# Minibinder design against the DUF6876 domain-containing protein

The target is a DUF6876 domain-containing protein from *Chryseobacterium* sp., and the binder is a 70-residue minibinder.

Target sequence: MKNPGISANEFYNHLSGTEQYYTYFFGFVFTDGVKIIAEEEQCFWLIDCIVSYQLSEKFRQEEFQVWKLERVKETQFRLTATDGNNKVLATQDIPFSDFFFNEFTIWKEGNVLLLPIEH

Starting binder sequence: MEVTPSLIVAMALVYREEYGGDDEEAFEEFAEKALKALQKYGKLSEDEKEEIVELLSRLAGVRYRYRRRR

The predicted pose of the binder on its target:
């Protein structure tokens, strides 16, 4: 049963592979899994945030990035990027979202946005 | 694909967090890079470019006026 107490990744844990890549802004592509969740949970704004950070050379140079969206309270979220080694690259406050789950993690590897389970 | 308001807001947030301030030169460089990246996904008229840059500057808190080239 759909429950905000689990992560979006856990709810969609059957999206473990991709058959194609979809072109997006700023030279990025995303997987079937990312596309499905962005459509189902109406969270392309999150993808927009992630790819917009890549306009900064600091972020573009980081081949691997872990992007984690976390609910702080009610409709308030925080988006955090790390290099996968506990180095925080960015923290972005999201003052309002109706995103259903308490947590959602997307990886950036090169120009590909993917779910951890799709790696 | 089409440029959406959420994308412009996201770009403004990135500028504010990573560059910050009211440095017109830094903003101009960022805005030109953003426009170049967006043009890969469709033609942007000079009106559309101006509209995007003006919205971006307002959201980023930078006083900047886009000048038309043609």

Every structure and every effect on binding described here comes from a prediction model; these are presumably reasonable guesses, and nothing has been measured.

## Trial 1: glutamate 2 to phenylalanine

The substitution is glutamate 2 to phenylalanine, in the loop that opens the binder. Predicted affinity is far lower, and Glu2 stays in the working design. The old side chain only grazes the target's Phe25, and the new one does no more. An acidic residue has become a large aromatic one without gaining a real partner, but the contacts do not explain so large a drop.

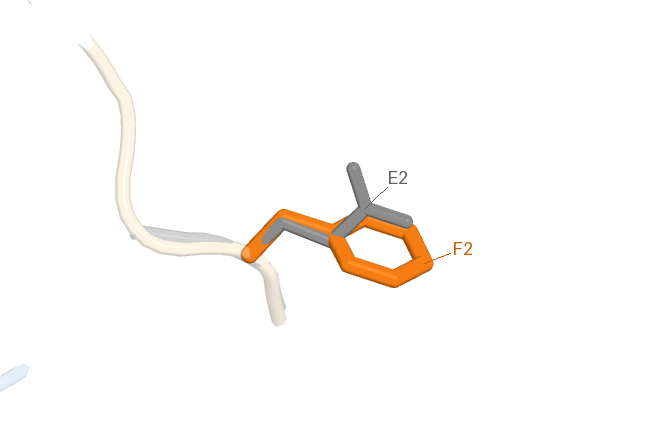
Glutamate 2 to phenylalanine, with the old side chain in gray and the new one in orange; target residues are blue in these views, but none is close enough to be drawn here. Dashes in these pictures mark polar contacts in a single prediction; the text follows the consensus of the predictions, so the two can differ.

## Trial 2: methionine 1 to lysine

Next comes methionine 1 to lysine, at the very start of the same loop. Predicted affinity is about the same, so the working design keeps Met1. Methionine rests against Tyr24 and Phe25 on a target strand. Lysine keeps both contacts and adds a side-chain hydrogen bond to the backbone of the target's Thr23. Its long chain probably replaces methionine's contacts while its charge finds a polar partner, with no net gain predicted.

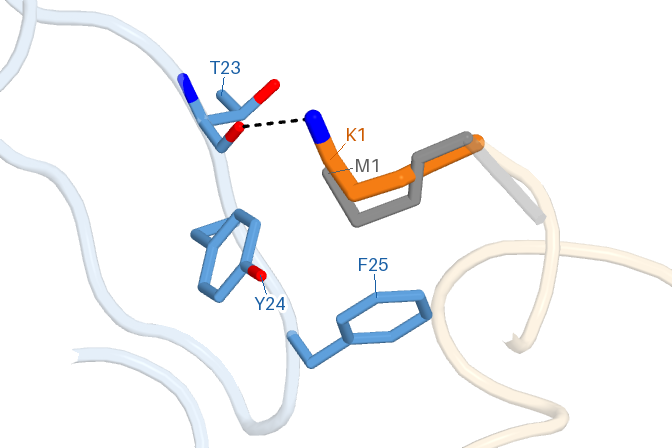
Methionine 1 to lysine, beside the target's Thr23, Tyr24 and Phe25.

## Trial 3: substitutions at 6, 7, 14 and 34

Four substitutions arrive together: serine 6 to alanine, leucine 7 to glutamate, valine 14 to leucine, and alanine 34 to leucine. Predicted affinity is far lower, and none is kept. In the working design, three of these residues line helix 1: Ser6 hydrogen-bonds to the target's Asp48, Leu7 lies against Phe25, Phe26 and Asp48, and Val14 covers Ser52 and Tyr53. Ala34, on helix 2, only just reaches Leu55. With the changes in place, the model finds no placement it trusts. Glutamate 7 would put a negative charge near Asp48, a likely clash of like charges, but the trial cannot separate its effect from the others.

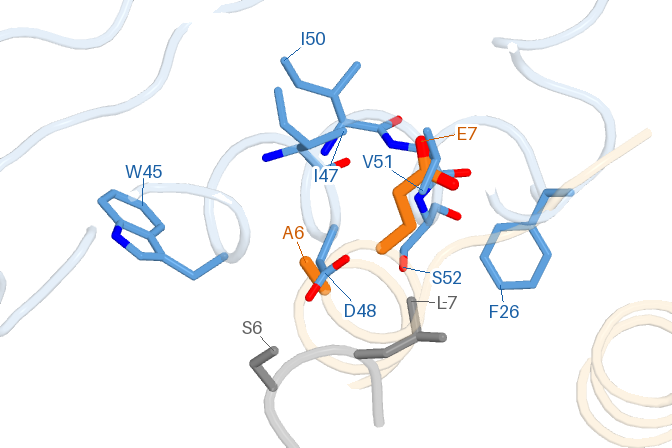
Leucine 7 to glutamate and serine 6 to alanine, laid onto the earlier design's pose, near the target's Phe26, Trp45, Asp48 and Ser52.

## Trial 4: substitutions at 1, 19, 34 and 41

This trial combines methionine 1 to isoleucine, tyrosine 19 to phenylalanine, alanine 34 to histidine, and tyrosine 41 to valine. The prediction is again far lower affinity, and the working design is unchanged. Tyr41, on helix 2, has the most to lose: it lies against Phe25 and Phe26 and hydrogen-bonds to the backbone of Phe26 and Gly27. Met1 touches Tyr24 and Phe25, while Tyr19 and Ala34 sit at the edge, near Ser56 and Leu55. The variant has no reliable predicted pose. Valine cannot make tyrosine's side-chain hydrogen bonds, though the blame cannot be assigned within the group.

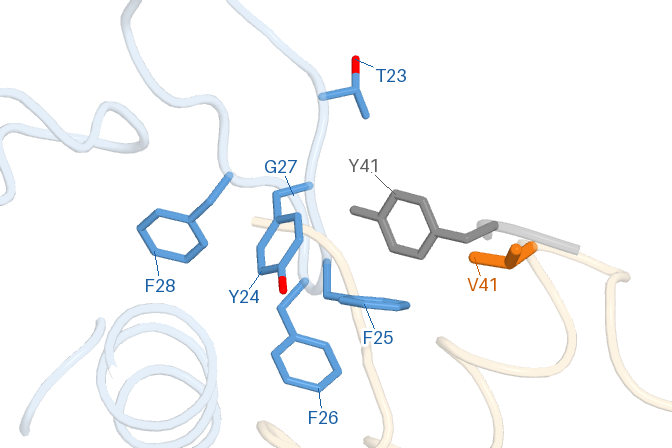
Tyrosine 41 to valine, laid onto the earlier design's pose, near the target's Phe25, Phe26 and Gly27.

## Trial 5: glutamate 18 to alanine

Here glutamate 18, on helix 1, becomes alanine. Predicted affinity falls by a large margin, so Glu18 stays. It lies against two aromatic residues of the target, Tyr53 and Phe59, with Lys58 close by. Alanine is short and uncharged, so it probably gives up both the reach and the negative charge that suit this spot. The model no longer places the binder with confidence.

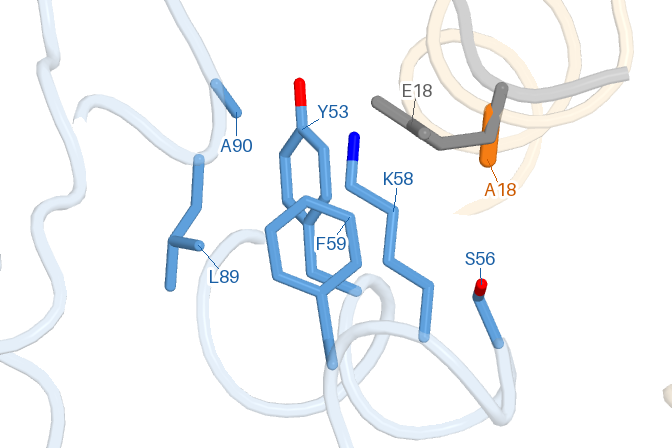
Glutamate 18 to alanine, near the target's Tyr53, Lys58 and Phe59.

## Trial 6: substitutions at 1, 6, 17 and 41

The set is methionine 1 to phenylalanine, serine 6 to proline, glutamate 17 to aspartate, and tyrosine 41 to alanine. Predicted affinity is far lower, and all four are set aside. Before the change, Ser6 hydrogen-bonds to Asp48, Tyr41 holds Phe25, Phe26 and the Gly27 backbone, Met1 covers Tyr24 and Phe25, and Glu17 sits loosely near Tyr53, Thr91 and Gln92. Afterwards no dependable pose remains. Proline's side chain cannot replace serine's hydrogen bond, which may contribute, but nothing here isolates any one of the four.

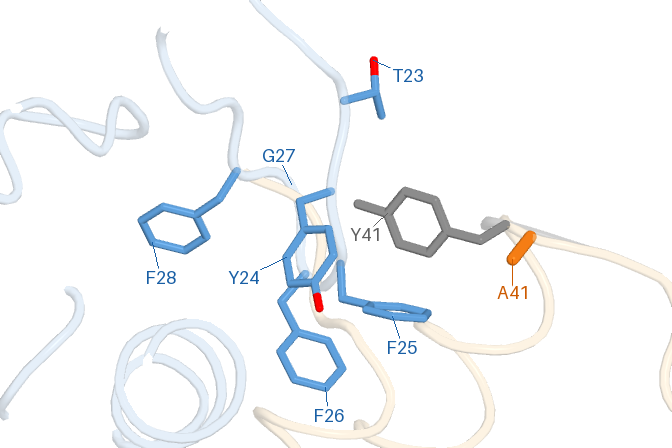
Tyrosine 41 to alanine, laid onto the earlier design's pose, near the target's Phe25, Phe26 and Gly27.

## Trial 7: tyrosine 41 to serine

Tyrosine 41 to serine is the only substitution. The model expects much weaker binding, and Tyr41 remains. The ring had covered Phe25 and Phe26, and its side chain had hydrogen-bonded to the backbone of Phe26 and Gly27. Serine is small and polar, probably a poor match for two phenylalanines. The binder's position is no longer predicted with confidence.

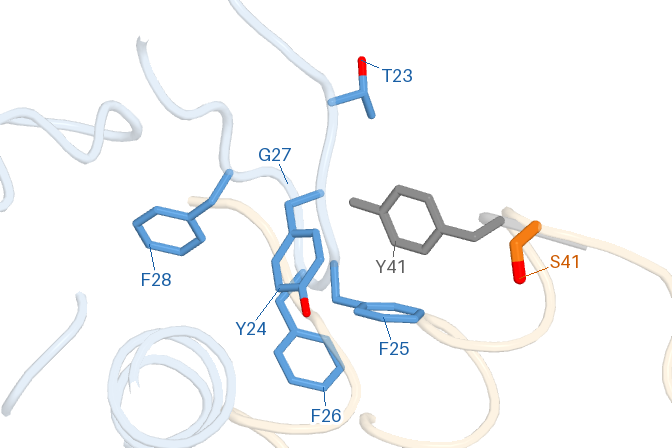
Tyrosine 41 to serine, laid onto the earlier design's pose, near the target's Tyr24, Phe25, Phe26 and Gly27.

## Trial 8: methionine 11 to isoleucine

Methionine 11, on helix 1, becomes isoleucine. Predicted affinity is higher, and Ile11 enters the working design. Both side chains lie against Leu55, on a target helix, so one hydrophobic contact replaces another. Phe30, on helix 2, loses its own contact with Leu55. Isoleucine's more compact shape may suit this spot better, although the contact list alone does not show why.

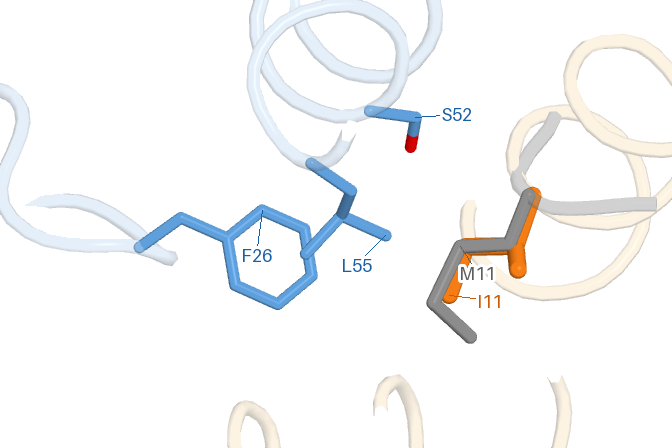
Methionine 11 to isoleucine, near the target's Phe26, Ser52 and Leu55.

## Trial 9: tyrosine 41 to phenylalanine

With Ile11 in place, the substitution is tyrosine 41 to phenylalanine. Predicted affinity is far lower, and Tyr41 stays. Only the hydroxyl group is removed, yet the binder shifts in the model and Phe41 ends up with no lasting contact with the target. The contacts with Phe25 and Phe26 go, as do the hydrogen bonds to the backbone of Phe26 and Gly27. Why so small a change should move the whole binder is not clear from the contacts.

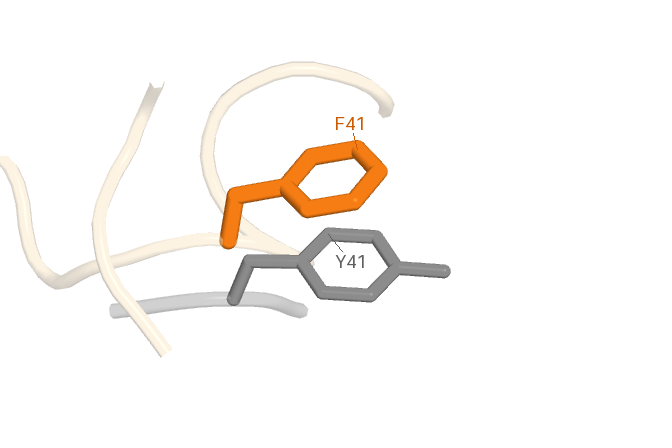
Tyrosine 41 to phenylalanine, with the old binder laid onto the new pose; no target residue is close enough to be drawn.

## Trial 10: valine 14 to threonine

Valine 14, in the middle of helix 1, becomes threonine. This brings a large predicted loss of affinity, and the working design keeps valine. Val14 nestles against the target's Ser52 and Tyr53. Threonine is close to valine in size but carries a polar hydroxyl, so polarity is the likelier problem. No trustworthy pose is predicted for the variant.

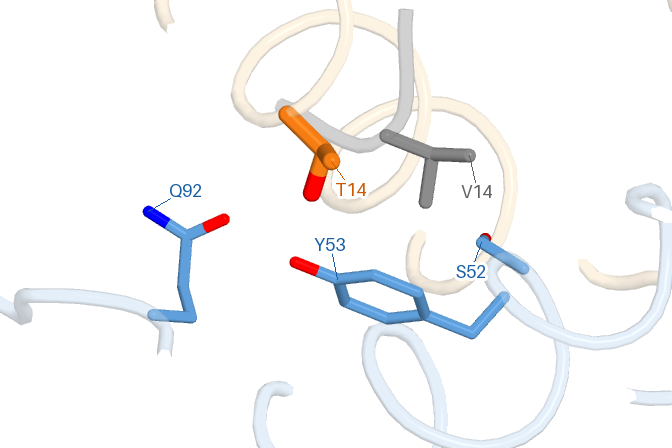
Valine 14 to threonine, laid onto the earlier design's pose, near the target's Ser52, Tyr53 and Gln92.

## Trial 11: alanine 10 to glycine

Alanine 10 to glycine is tried on helix 1. Predicted affinity is far lower, and Ala10 is retained. Alanine sits against Asp48 and Cys49; glycine, with no side chain to offer, merely brushes Ser52. Nearby, Thr4 gains a hydrogen bond to Asp48, Ser6 a contact with Trp45, and the backbone of Leu7 a hydrogen bond to Ser52. Against that, Glu18 loses its salt bridge with Lys58 and its contact with Phe59. Losing even one small hydrophobic group probably loosens the fit here.

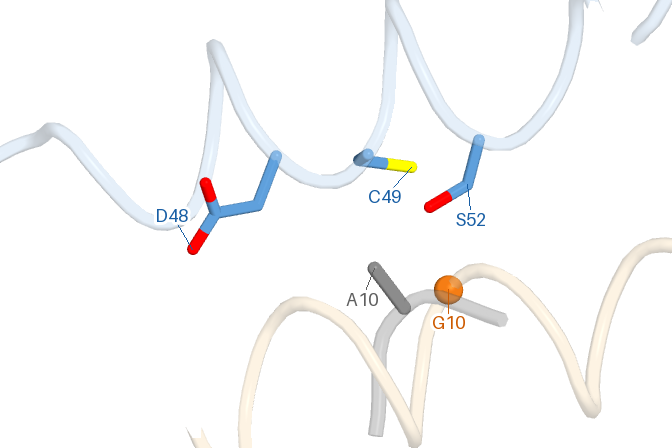
Alanine 10 to glycine, near the target's Asp48, Cys49 and Ser52.

## Trial 12: tyrosine 41 to alanine

Tyrosine 41 to alanine is now made by itself, on the design carrying Ile11. Predicted affinity is higher, and Ala41 joins Ile11 in the working design. The contact with Phe26 and the backbone hydrogen bonds disappear, leaving alanine against Phe25 alone. A small, nonpolar side chain may sit more easily beside Phe25 than a bulky or polar one. Alanine's earlier appearance came with three other changes and with Met11, so the two results do not conflict.

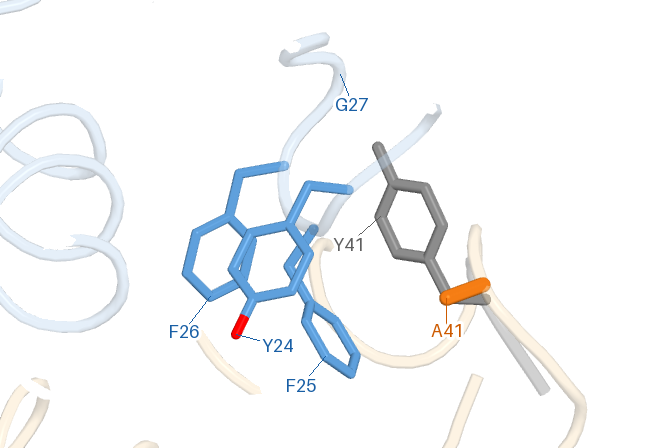
Tyrosine 41 to alanine, near the target's Tyr24, Phe25, Phe26 and Gly27.

## Trial 13: substitutions at 3, 10, 14 and 19

Valine 3 becomes tyrosine, alanine 10 histidine, valine 14 asparagine, and tyrosine 19 alanine. Predicted affinity is far lower, and the working design stands. The binder takes up a different pose. Val3 had touched Phe25, but Tyr3 finds no stable partner, and neither does Ala19. His10 leaves Asp48 and Cys49 to hydrogen-bond to Gln92 through both backbone and side chain, while Asn14 leaves Ser52 and Tyr53 for Pro95. Larger or more polar groups on helix 1 probably no longer fit the original surface, but the four effects cannot be separated.

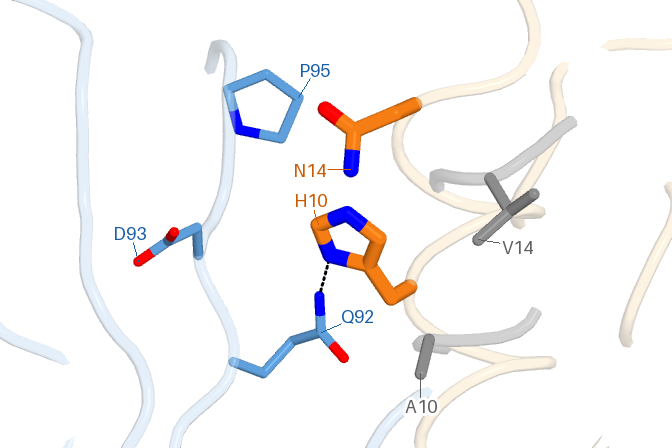
Alanine 10 to histidine and valine 14 to asparagine, with the old binder laid onto the new pose, near the target's Gln92, Asp93 and Pro95.

## Trial 14: substitutions at 1, 11, 19 and 32

The changes are methionine 1 to leucine, isoleucine 11 to methionine, tyrosine 19 to phenylalanine, and glutamate 32 to aspartate. The model predicts far lower affinity, and none is adopted. Met1 had covered Thr23, Tyr24 and Phe25, and Ile11 had covered Phe26 and Leu55; Tyr19 was marginal and Glu32 touched nothing steadily. No confident placement survives. Returning methionine to position 11 undoes a substitution that had helped in the predictions, which may matter, but the grouping leaves this open.

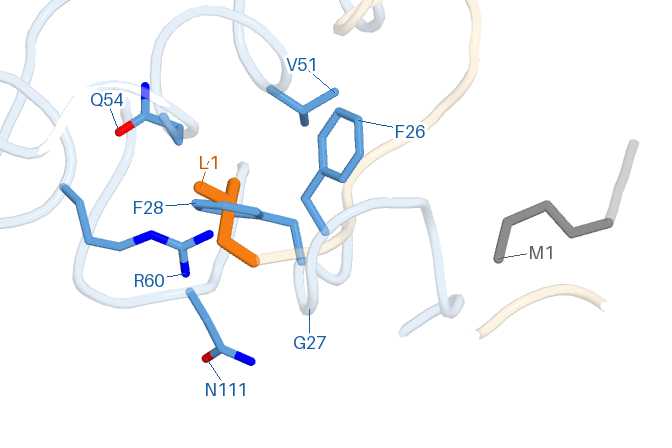
Methionine 1 to leucine, laid onto the earlier design's pose, near the target's Phe26, Val51, Gln54 and Arg60.

## Trial 15: lysine 33 to leucine

On helix 2, lysine 33 becomes leucine. Predicted affinity drops sharply, and Lys33 stays. Its side chain had hydrogen-bonded to the backbone of Leu55. Leucine cannot do this, and in the new, different pose it has no steady contact with the target. The lost polar link is a plausible cause in this version of the binder.

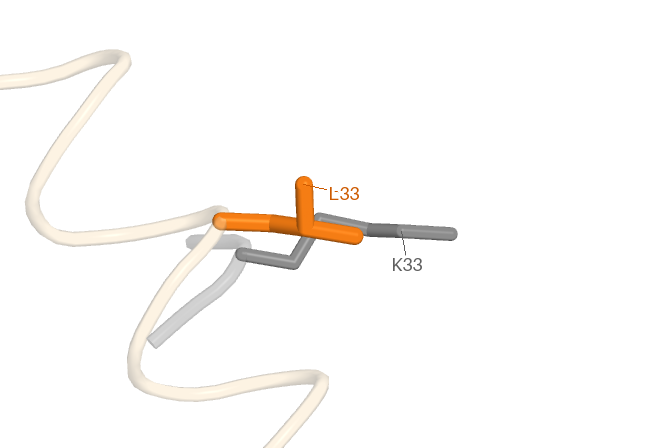
Lysine 33 to leucine, with the old binder laid onto the new pose; no target residue is close enough to be drawn.

## Trial 16: substitutions at 1, 13, 17 and 37

Methionine 1 becomes leucine, leucine 13 glutamate, glutamate 17 arginine, and alanine 37 glutamate. Predicted affinity is higher, and all four are carried forward. Leu1 keeps Tyr24 and Phe25 but gives up Thr23. On helix 1, Glu13 makes fuller contact with Gln92 than leucine did, and Arg17 lies against Gln92 while its side chain hydrogen-bonds to the backbone of Thr91. On helix 2, Glu37 keeps Phe26 and adds Leu55. Polar side chains probably suit the strand around Gln92, though the gain belongs to the set as a whole.

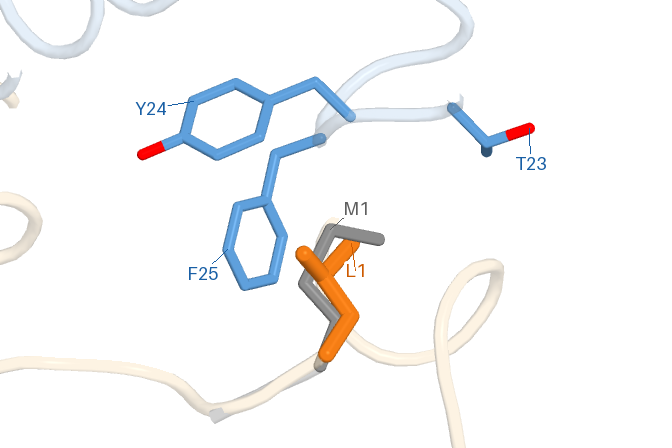
Methionine 1 to leucine, near the target's Thr23, Tyr24 and Phe25.

## Trial 17: glutamate 48 to glutamine

Glutamate 48, on helix 3, becomes glutamine. Predicted affinity is essentially unchanged, and the working design keeps glutamate. Neither side chain has a steady contact with the target, so removing this charge probably matters little. The backbone of Leu7 gains a hydrogen bond to Asp48 of the target, with no predicted benefit overall.

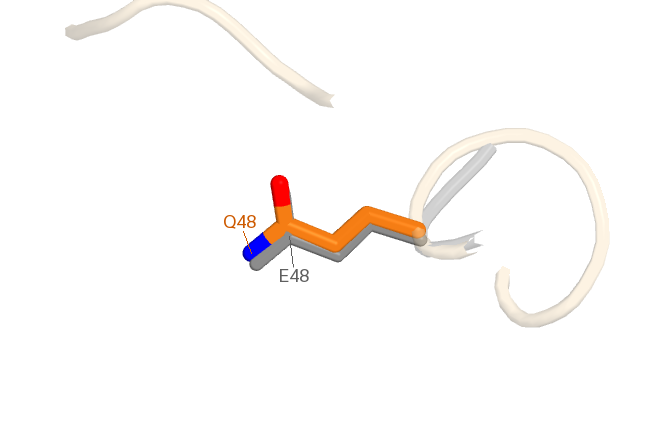
Glutamate 48 to glutamine, with no target residue close enough to be drawn.

## Trial 18: lysine 40 to leucine

Lysine 40 to leucine is a change on helix 2. Predicted affinity is lower, and lysine stays. Neither residue has a steady contact with the target, so the contacts offer no explanation for the loss.

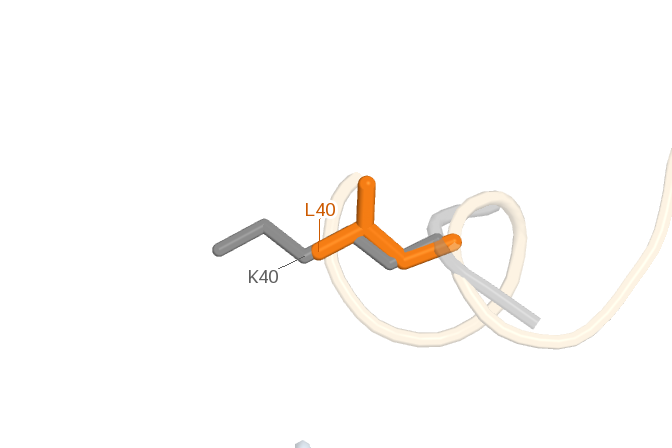
Lysine 40 to leucine, with no target residue close enough to be drawn.

## Trial 19: lysine 33 to leucine

Lysine 33 to leucine returns, now on the design that includes the four changes from trial 16. This time predicted affinity is about the same, and the working design still keeps lysine. The hydrogen bond to the backbone of Leu55 gives way to direct contact with the Leu55 side of the target. One hydrophobic contact probably offsets one polar link here, whereas the earlier background lost its pose.

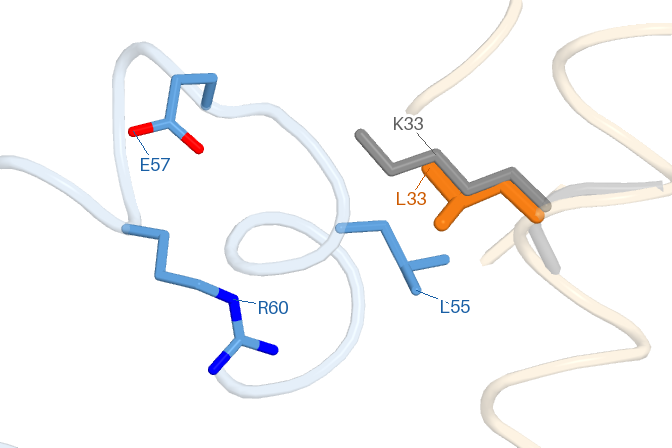
Lysine 33 to leucine, near the target's Leu55, Glu57 and Arg60.

## The best design

The best design is the one set in trial 16. It carries Leu1, Ile11, Glu13, Arg17, Glu37 and Ala41, and its predicted affinity is far higher than the starting binder's, with a confidently predicted interface.

Final binder sequence: LEVTPSLIVAIAEVYRREYGGDDEEAFEEFAEKALKELQKAGKLSEDEKEEIVELLSRLAGVRYRYRRRR

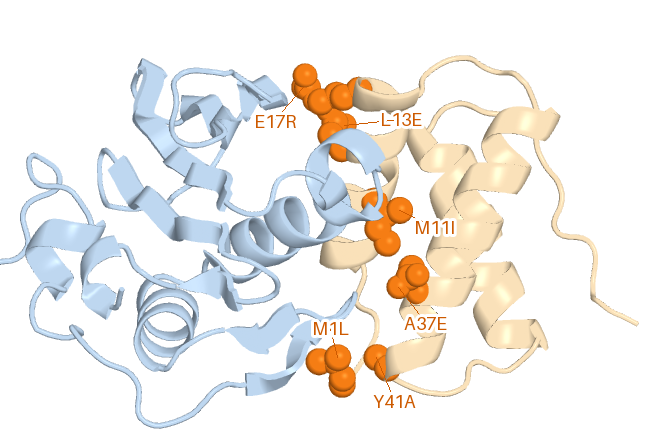
The whole final complex, with the target in pale blue, the binder in pale orange, and the side chains that differ from the start shown as orange spheres.

## What this target wants from a binder

The predictions favor a helix 1 that presents small or compact hydrophobic residues to the target's helix. Alanine at 10 and valine at 14 are the clearest cases, since glycine and threonine, each tried alone, cost a great deal. Isoleucine is preferred to methionine at 11, near Phe26 and Leu55. Glutamate at 18 should stay: it meets Tyr53 and Phe59 and pairs with Lys58. Ser6 and Leu7 make good contacts around Asp48, but they were replaced only within groups, so their individual importance is unproven.

Around Thr91 and Gln92, the predictions favor polar residues, with glutamate at 13 and arginine at 17. Glutamate at 37 came with them, and no trial shows what each contributes.

Near Phe25, position 41 is best as alanine once Ile11 is present; serine and phenylalanine, each tried alone, did badly, the serine before Ile11 was in place. Position 1 is forgiving: lysine matched methionine, and leucine is part of the best design. Position 33 depends on its surroundings, so lysine is the safer choice, with leucine acceptable only in the final background.

The predictions advise against phenylalanine at 2 and leucine at 40, even though contacts explain neither. They also suggest retesting a substitution whenever the rest of the binder changes, as positions 33 and 41 both show.